# Fitting a Minibinder to the Strands of a Lyase

A protein surface built from β-strands poses an awkward chemical problem. Exposed backbone groups need hydrogen-bond partners, nonpolar side chains need cover from water, and the charged residues among them are costly to bury alone. The target here, a lyase or one domain of it, presented such a surface to a 70-residue minibinder.

Target sequence: MDPIGLTVGPDQALWVAELSGDRIDRVALDGTVGHHPVSRGVGAQGIVAAADGKLWFTESRASRVGRLDPASGQVQEDAVATGAWPDQIAAGQDGSVWVSEYNSDRMGRVM

Starting binder: MKYERYKVSKSIPLNPDKGYSKKAQELFKIFLKKRKGKGPAEEVKKIIKELKKLQKEKEELVKKIEKKVK

The predicted pose of the binder on its target:
């Protein structure tokens, strides 16, 4: 397994986008692992903690950005441009989130 | 939700695997190998420490992108 999406969450736990693409994992400081499923085949890749207190992640194959609320475990998914293949993700200074679009000269900003 | 696309002639990687995220990934592979049920807490702590350093570096990269598209 090659988990290319790792970040520290606002809860000070480790959050992992599994390369399988259908799960976000939480690893607590004591090593306990929790699983948060997403839809099959979405291709979860990058993950970041954003200023809104949520975990934002890319769903590369699905051309979506997901948001996971660490308190409730609820996931919200929103479409970006069709075929964008968002993969890398980072939080902006103004509360926005930036993604790279794989193998392209484009970047996206989600507000 | 609003999604704004920007063309950049030379991309600025948001999560470059060029040394600063690679160490966290290597530590996580060690965590996975050593895990029998519950993973070792010390490895999680090390990964988190490394990722906090990388988060600061990513903040600087985002500032560069924001300046380019202004």
């Amino acid at each position: 397994m090659d988990p290319i999406g790792l970040t520290v969450g606002p809860d000070q736990a480790l959050w992992v986008a599994e390369l399988s693409g259908d799960r976000i994992d939480r690893v607590a400081l004591d090593g306990t692992v929790g699983h948060h499923p997403v839809s099959r085949g979405v291709g979860a890749q990058g993950i970041v903690a954003a200023a809104d207190g949520k975990l934002w992640f890319t769903e590369s194959r699905a051309s979506r950005v997901g948001r996971l609320d660490p308190a409730s475990g609820q996931v919200q998914e929103d479409a970006v441009a069709t075929g964008a293949w968002p993969d890398q993700i980072a939080a902006g200074q103004d509360g926005s989130v930036w993604v790279s679009e794989y193998n392209s000269d484009r970047m996206g900003r989600v507000m | 939700m609003k999604y704004e696309r920007y063309k950049v002639s030379k991309s600025i990687p948001l999560n470059p695997d060029k040394g600063y995220s690679k160490k966290a990934q290597e530590l996580f592979k060690i965590f996975l190998k050593k895990r029998k049920g519950k993973g070792p807490a010390e490895e999680v702590k090390k990964i988190i420490k490394e990722l906090k350093k990388l988060q600061k570096e990513k903040e600087e990269l985002v500032k560069k992108i924001e300046k380019k598209v202004k």

All structures and effects described here came from computation, and none was measured in an experiment.

In the starting model, a short binder strand paired with the target's backbone around M107 and R109. A loop followed, then two helices that lay against target residues including L6, V8, L14 and W98. Each mutant was made from the best design so far and compared with it. Swaps always refer to the binder, and target residues are identified as such.

## The helices and the paired strand

In comparison to the starting design, the binder carrying Y6E+F28W+F31Y+K58M showed a predicted gain in affinity. On the first helix, F28 had packed against target P3, L6, L14 and V16. The larger W28 traded target P3 for V27, which Y31 also touched, as F31 had. On the strand, E6 kept its backbone hydrogen bond to target M107 and its contact with W98, but lost the tyrosine's packing on R109. On the second helix, M58 gave up the lysine's hydrogen bond to the target's I89 backbone and only grazed A90. Tryptophan plausibly suited the nonpolar patch, although no swap could be credited alone. All four were carried forward.

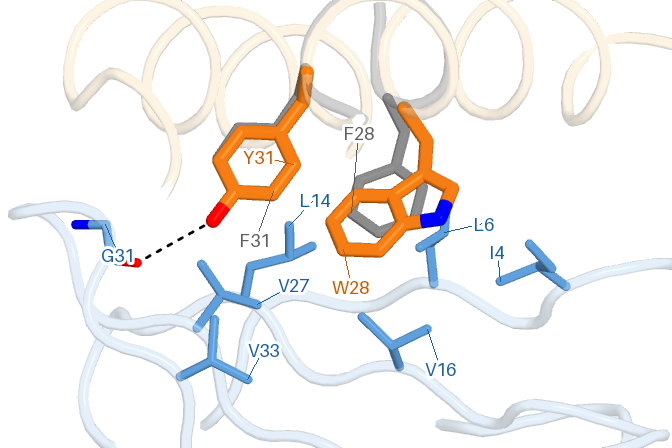
F28W and F31Y near target L6, L14, V16 and V27, with old side chains gray, new ones orange and target residues blue. Throughout, dashed lines are the polar contacts of just the one model drawn; the text goes by what most predictions agree on, which may be fewer bonds.

It seemed that E4N+E6Q+V8L+K63Y left predicted affinity lower. N4 and Q6 preserved the strand's backbone bonds, L8 added packing on target D105 and R106, and Y63 lay against target Q93 as the lysine had. These contacts did not explain the decline. The cost may have arisen elsewhere, since binder L14 lost a hydrogen bond to target Q88 and binder E66 lost one to target W98.

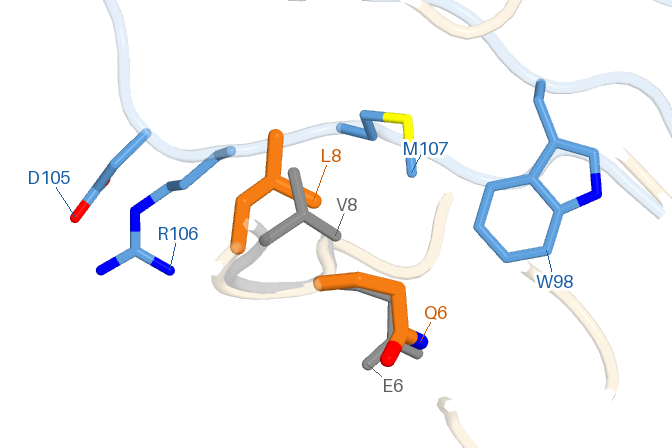
E6Q and V8L beside target W98, D105, R106 and M107.

R5A+Q25A+K52F+K63R greatly weakened predicted binding. R5, on the strand, had formed a salt bridge with target E101 and packed on A81 and R106, whereas alanine retained only the R106 contact. A25 lost the glutamine's hydrogen bond to the target's I4 backbone. F52 packed on target V8 and Q12 but could not replace the lysine's hydrogen bond to Q12, and R63 scarcely reached target Q93. Removing several polar links at once probably outweighed the added packing.

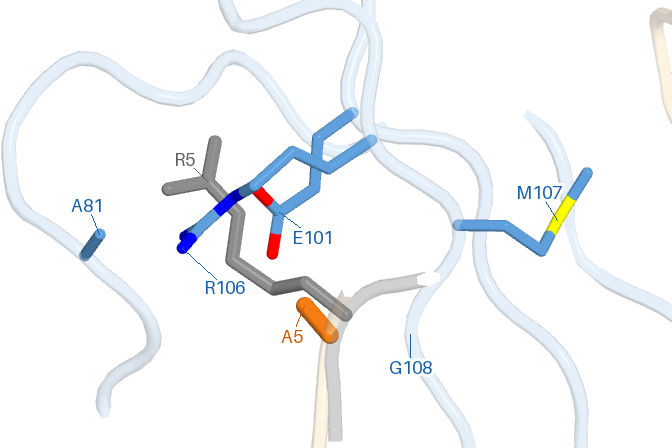
R5A with target A81, E101 and R106.

The binder was next modified through R5S+A41E+K52F+K63R, and its predicted affinity fell steeply. No reliable binding arrangement emerged, so only the old contacts could be read. Serine was too short and uncharged to replace the arginine's salt bridge, and A41E put an acid where the binder had touched target D30. This mutant shared K52F, K63R and the loss of R5 with the previous one, so the blame could not be assigned to any one of them.

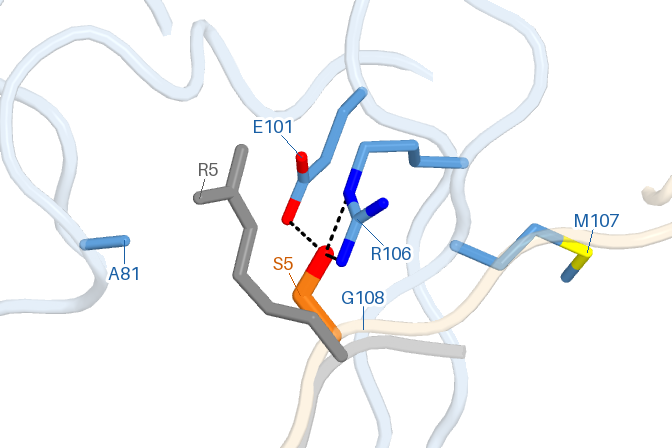
R5S with target A81, E101 and R106.

## The second helix and the N-terminal segment

Once E66S was in the sequence, predicted affinity was lower. Near the end of the second helix, E66 had packed against target Q93 and W98 and hydrogen-bonded to both, including the backbone of Q93. Serine barely brushed target W98. In this design, the glutamate's reach and polar tip appeared to be worth more than any repulsion from nearby target D94.

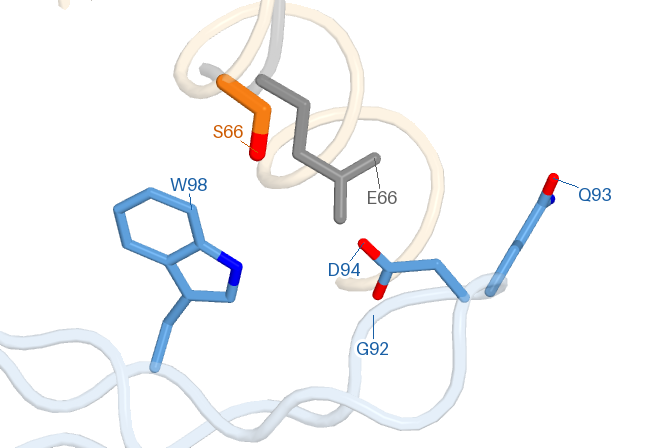
E66S near target Q93, D94 and W98.

When introduced into the binder, K2R+Y3N+K7R+L51M impaired predicted binding. Y3 had covered target V80, A81, G108 and V110 while hydrogen-bonding to E101, a double role well suited to tyrosine. N3 made no lasting contact. Neither did R2 or R7, although the lysines had engaged target M111 and D105. M51 kept target L6 and V8 but lost T7. Binder E4 also lost its backbone bond to target R109, and binder R5 its salt bridge, suggesting that the whole N-terminal segment had loosened.

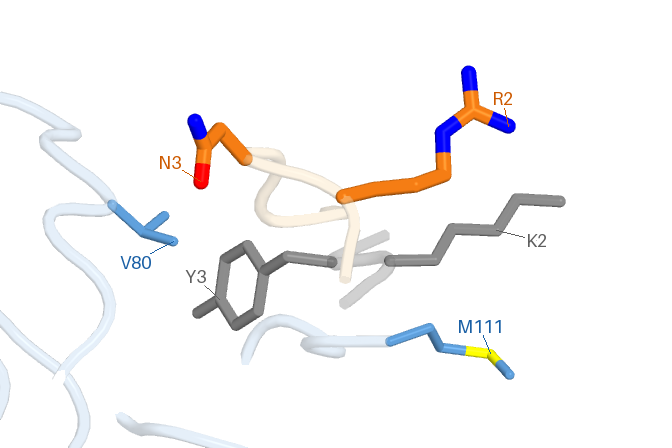
Y3N and K2R near target V80 and M111, with the old binder overlaid on the new pose.

## The nonpolar faces of the helices

Relative to the best design so far, the binder carrying Y31V+I48T+I65Y+V69Y showed a large predicted loss of affinity. V31 touched target V33 in place of V27, and T48 still met target V8, though with a smaller, more polar side chain. Y65 added target M107 to its W98 contact, while Y69 lost the valine's hold on W98. Poorer nonpolar cover may have contributed, along with the loss of hydrogen bonds from binder L14 and Q25.

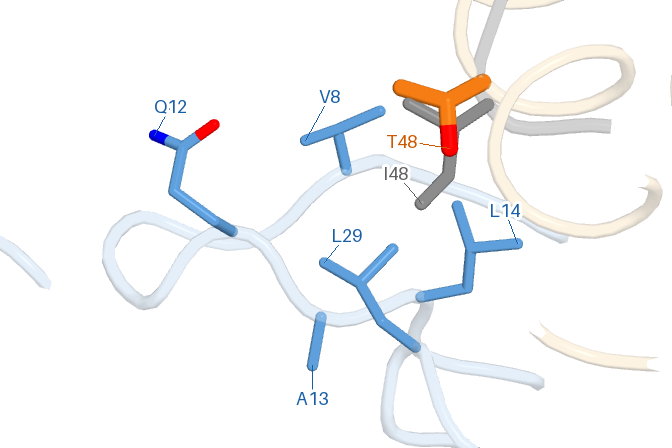
I48T among target V8, A13, L14 and L29.

G39S+L51Y+Q55I+M58Y seemed to leave predicted affinity far lower, and the model gave no trustworthy pose. L51 had fitted against target L6, T7 and V8, and Q55 had hydrogen-bonded to T7. G39 and M58 had made only glancing contacts. Two bulky tyrosines might have crowded the second helix, isoleucine could not supply the hydrogen bond, and serine might have strained the loop between the helices. These possibilities remained unresolved.

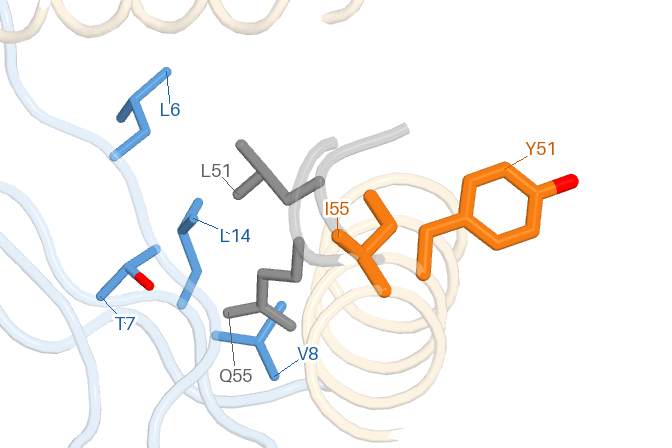
L51Y and Q55I near target L6, T7 and V8, with the mutant overlaid on the earlier design's pose.

A41W sharply weakened predicted binding and left the binder without a dependable placement. A41, near the start of the second helix, had sat against target D30. The likeliest reading was that this spot had room for a methyl group but not an indole ring. That also fitted the earlier mutant containing A41E, although other swaps had accompanied it.

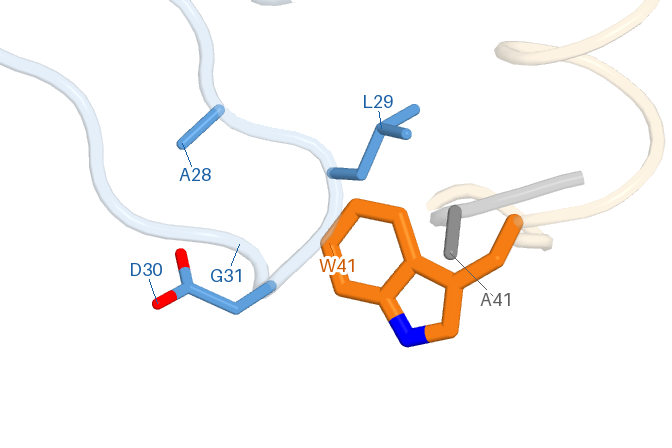
A41W beside target L29, D30 and G31.

## Individual contacts along the second helix

With E66L as the only modification, predicted affinity fell steeply and no convincing complex formed. Leucine might have been expected to pack on target W98, but it could not reproduce the glutamate's hydrogen bonds to that residue or to Q93. Since serine had done less harm, the lost bonds were probably only part of the story. A branched, greasy group may also have fitted badly against these polar atoms.

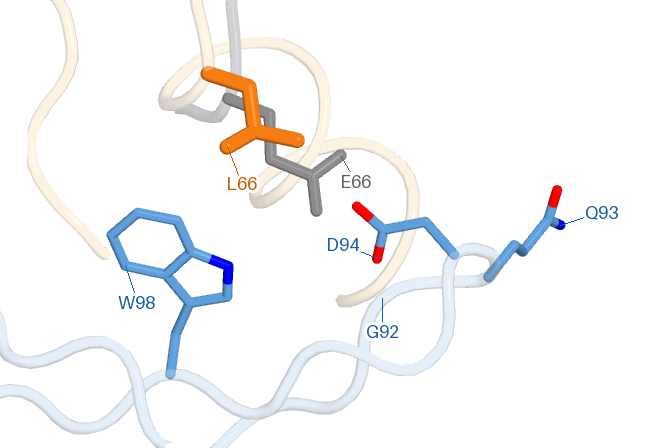
E66L near target Q93, D94 and W98.

Once I47D was in place, predicted affinity was much lower, again without a well-defined pose. I47 had packed against target L14, so aspartate brought a charge to a nonpolar contact with no evident partner to compensate for lost water. Aspartate is also a poor helix former and may have disturbed the binder itself.

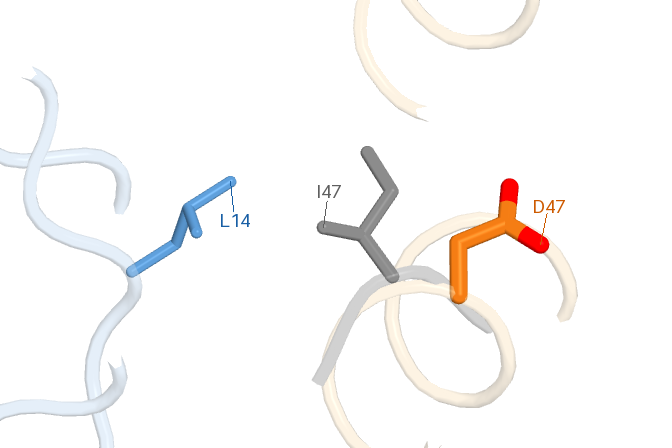
I47D beside target L14, with the mutant overlaid on the earlier design's pose.

## The loop after the strand and its neighbours

Introducing E4I+I12F+N15Y+I47T impaired predicted binding. I4 kept the backbone bond to target R109, and T47 still touched target L14. In the loop, F12 gained a contact with target M107, while Y15 packed on target Q88, which asparagine had only skimmed, and hydrogen-bonded to the I89 backbone. These gains did not account for the result. Threonine's polarity or the loss of binder Q25's hydrogen bond may have offset them.

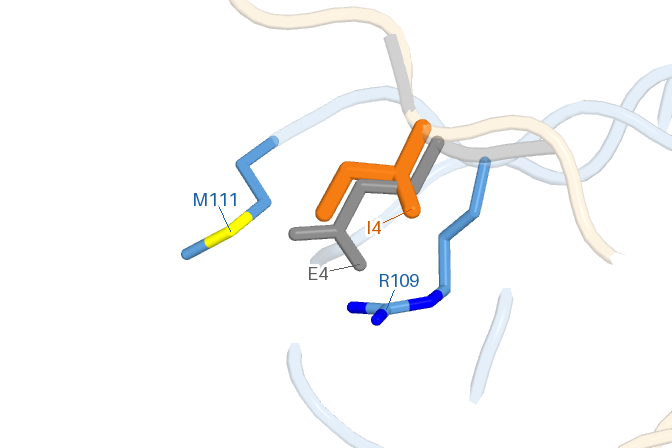
E4I beside target R109 and M111.

Compared with the best design so far, the binder carrying D17F showed a large gain in predicted affinity. D17, in the same loop, had made no stable contact. F17 packed against target Q88, A90, S100 and M107, apparently replacing an idle charge with a ring that covered a largely uncharged patch. The loop also rearranged, with binder L14 losing its bond to target Q88 and settling against N103 and S104. Because this swap came alone, the gain could be attributed to it, and it was carried forward.

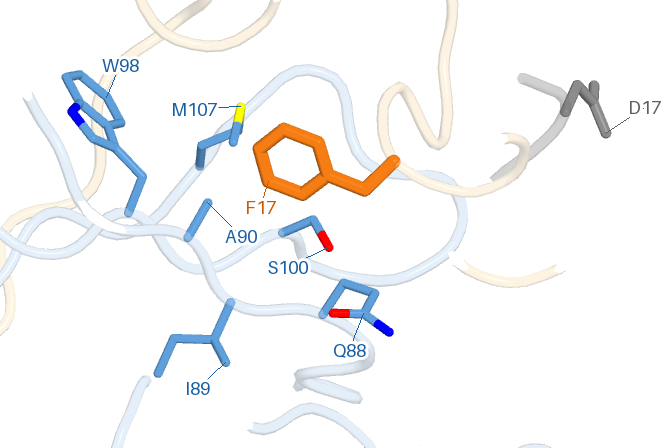
D17F among target Q88, A90, S100 and M107, with the old binder overlaid on the new pose.

N15F+Q25I+W28M+Q55M appeared to leave predicted affinity much lower. In the rearranged loop, N15 had packed on target Y102 and hydrogen-bonded to N103, but F15 held no lasting contact. I25 and M55 offered packing in place of the glutamines' hydrogen bonds, to target D2 and to target T7 and V8 respectively. M28 gained target P3 but lost I4 and V16. Nonpolar groups seemed to be poor substitutes for amides that already had partners.

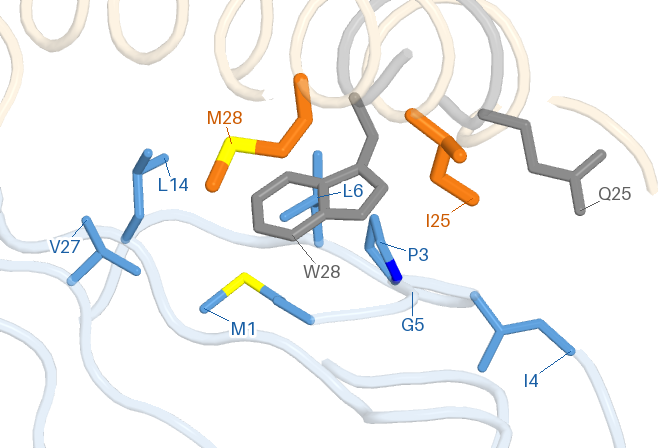
W28M and Q25I near target P3, I4, L6 and L14.

## Around target W98, A90 and E101

E66S, now made in the design containing F17, left predicted binding about unchanged. The hydrogen bonds to target Q93 and W98 disappeared as before, but serine packed on W98. Binder V62 and I65 also gained contacts with target W98, and binder P16 with target M107. This extra packing may have compensated, suggesting that the glutamate's value depended on the surrounding design. The swap was not retained.

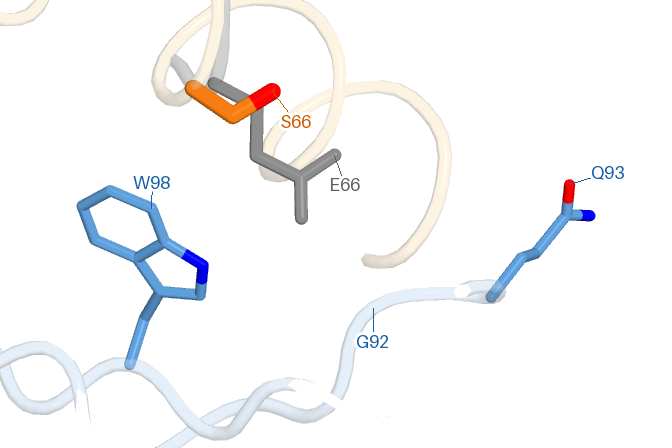
E66S near target G92, Q93 and W98.

When the binder was modified through M58H, its predicted affinity fell. M58 had by now settled against target A90, which histidine hardly reached. Hydrogen bonds from binder S21 to target Q88 and from binder E66 to target W98 were also lost. A flexible, nonpolar chain probably fitted here better than a rigid, polar ring.

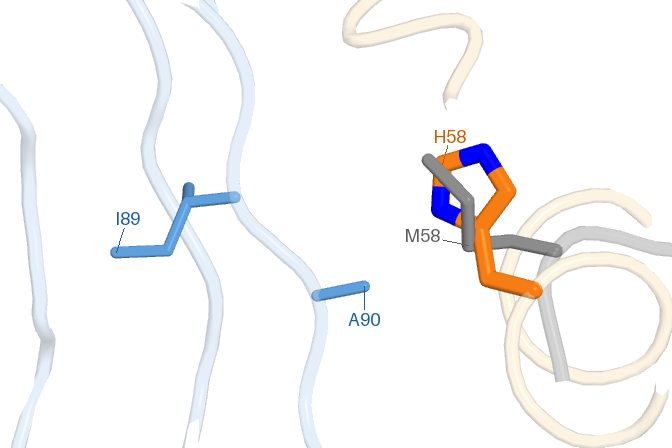
M58H beside target I89 and A90.

With Y3W+R5M+Y20F+I48E in the sequence, predicted affinity was far lower. W3 and M5 both packed against the target, but neither kept the polar link to target E101. F20 lacked the hydroxyl with which tyrosine had likely bonded to the target's L6 backbone. E48 gained a hydrogen bond to the target's L14 backbone, yet lost A13 and brought a charge against V8 and L14. Lost polar partners and a misplaced charge together offered a plausible explanation.

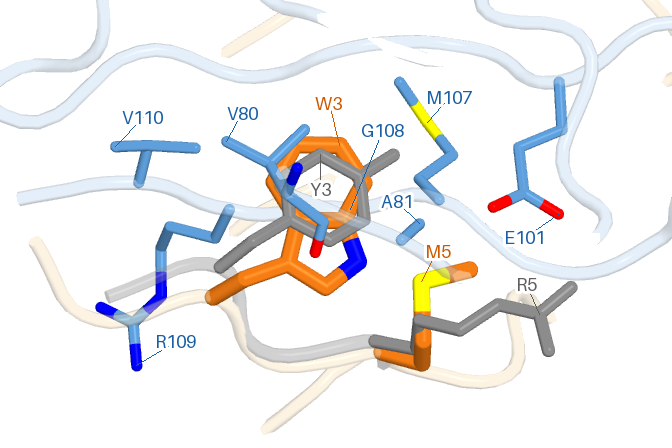
Y3W and R5M near target V80, A81, E101 and V110.

## What the target asked of a binder

The best design overall carried Y6E+D17F+F28W+F31Y+K58M. It had a confidently modelled interface and was predicted to bind far better than the start.

Final binder: MKYEREKVSKSIPLNPFKGYSKKAQELWKIYLKKRKGKGPAEEVKKIIKELKKLQKEMEELVKKIEKKVK

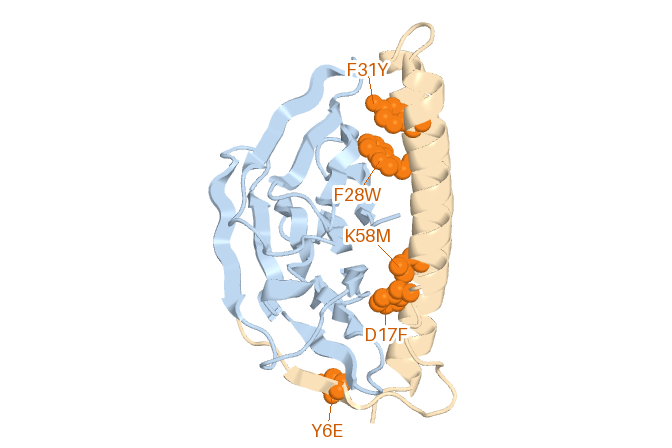
The final complex, with the target pale blue, the binder pale orange and side chains that differ from the start shown as orange spheres.

The predictions favored an aromatic ring at binder position 17, over target Q88, A90, S100 and M107. They also favored nonpolar cover of the target's L6, V8, L14 and V16 region by binder W28, I47, I48 and L51, with a small residue at position 41 and flexible methionine at 58. The strand's backbone pairing persisted through several swaps, but the preferred designs kept Y3 and R5 directed at target E101, along with the hydrogen bonds of binder N15, Y20, Q25, K52 and Q55. Much of this rested on grouped swaps, so the evidence was firmest at positions 17, 41, 47, 58 and 66.

At position 66, the models favored glutamate and tolerated serine once F17 was present, but strongly disfavored leucine. More broadly, they argued against bulk beside target D30, charge against target L14, and trading an established hydrogen bond or salt bridge for packing alone.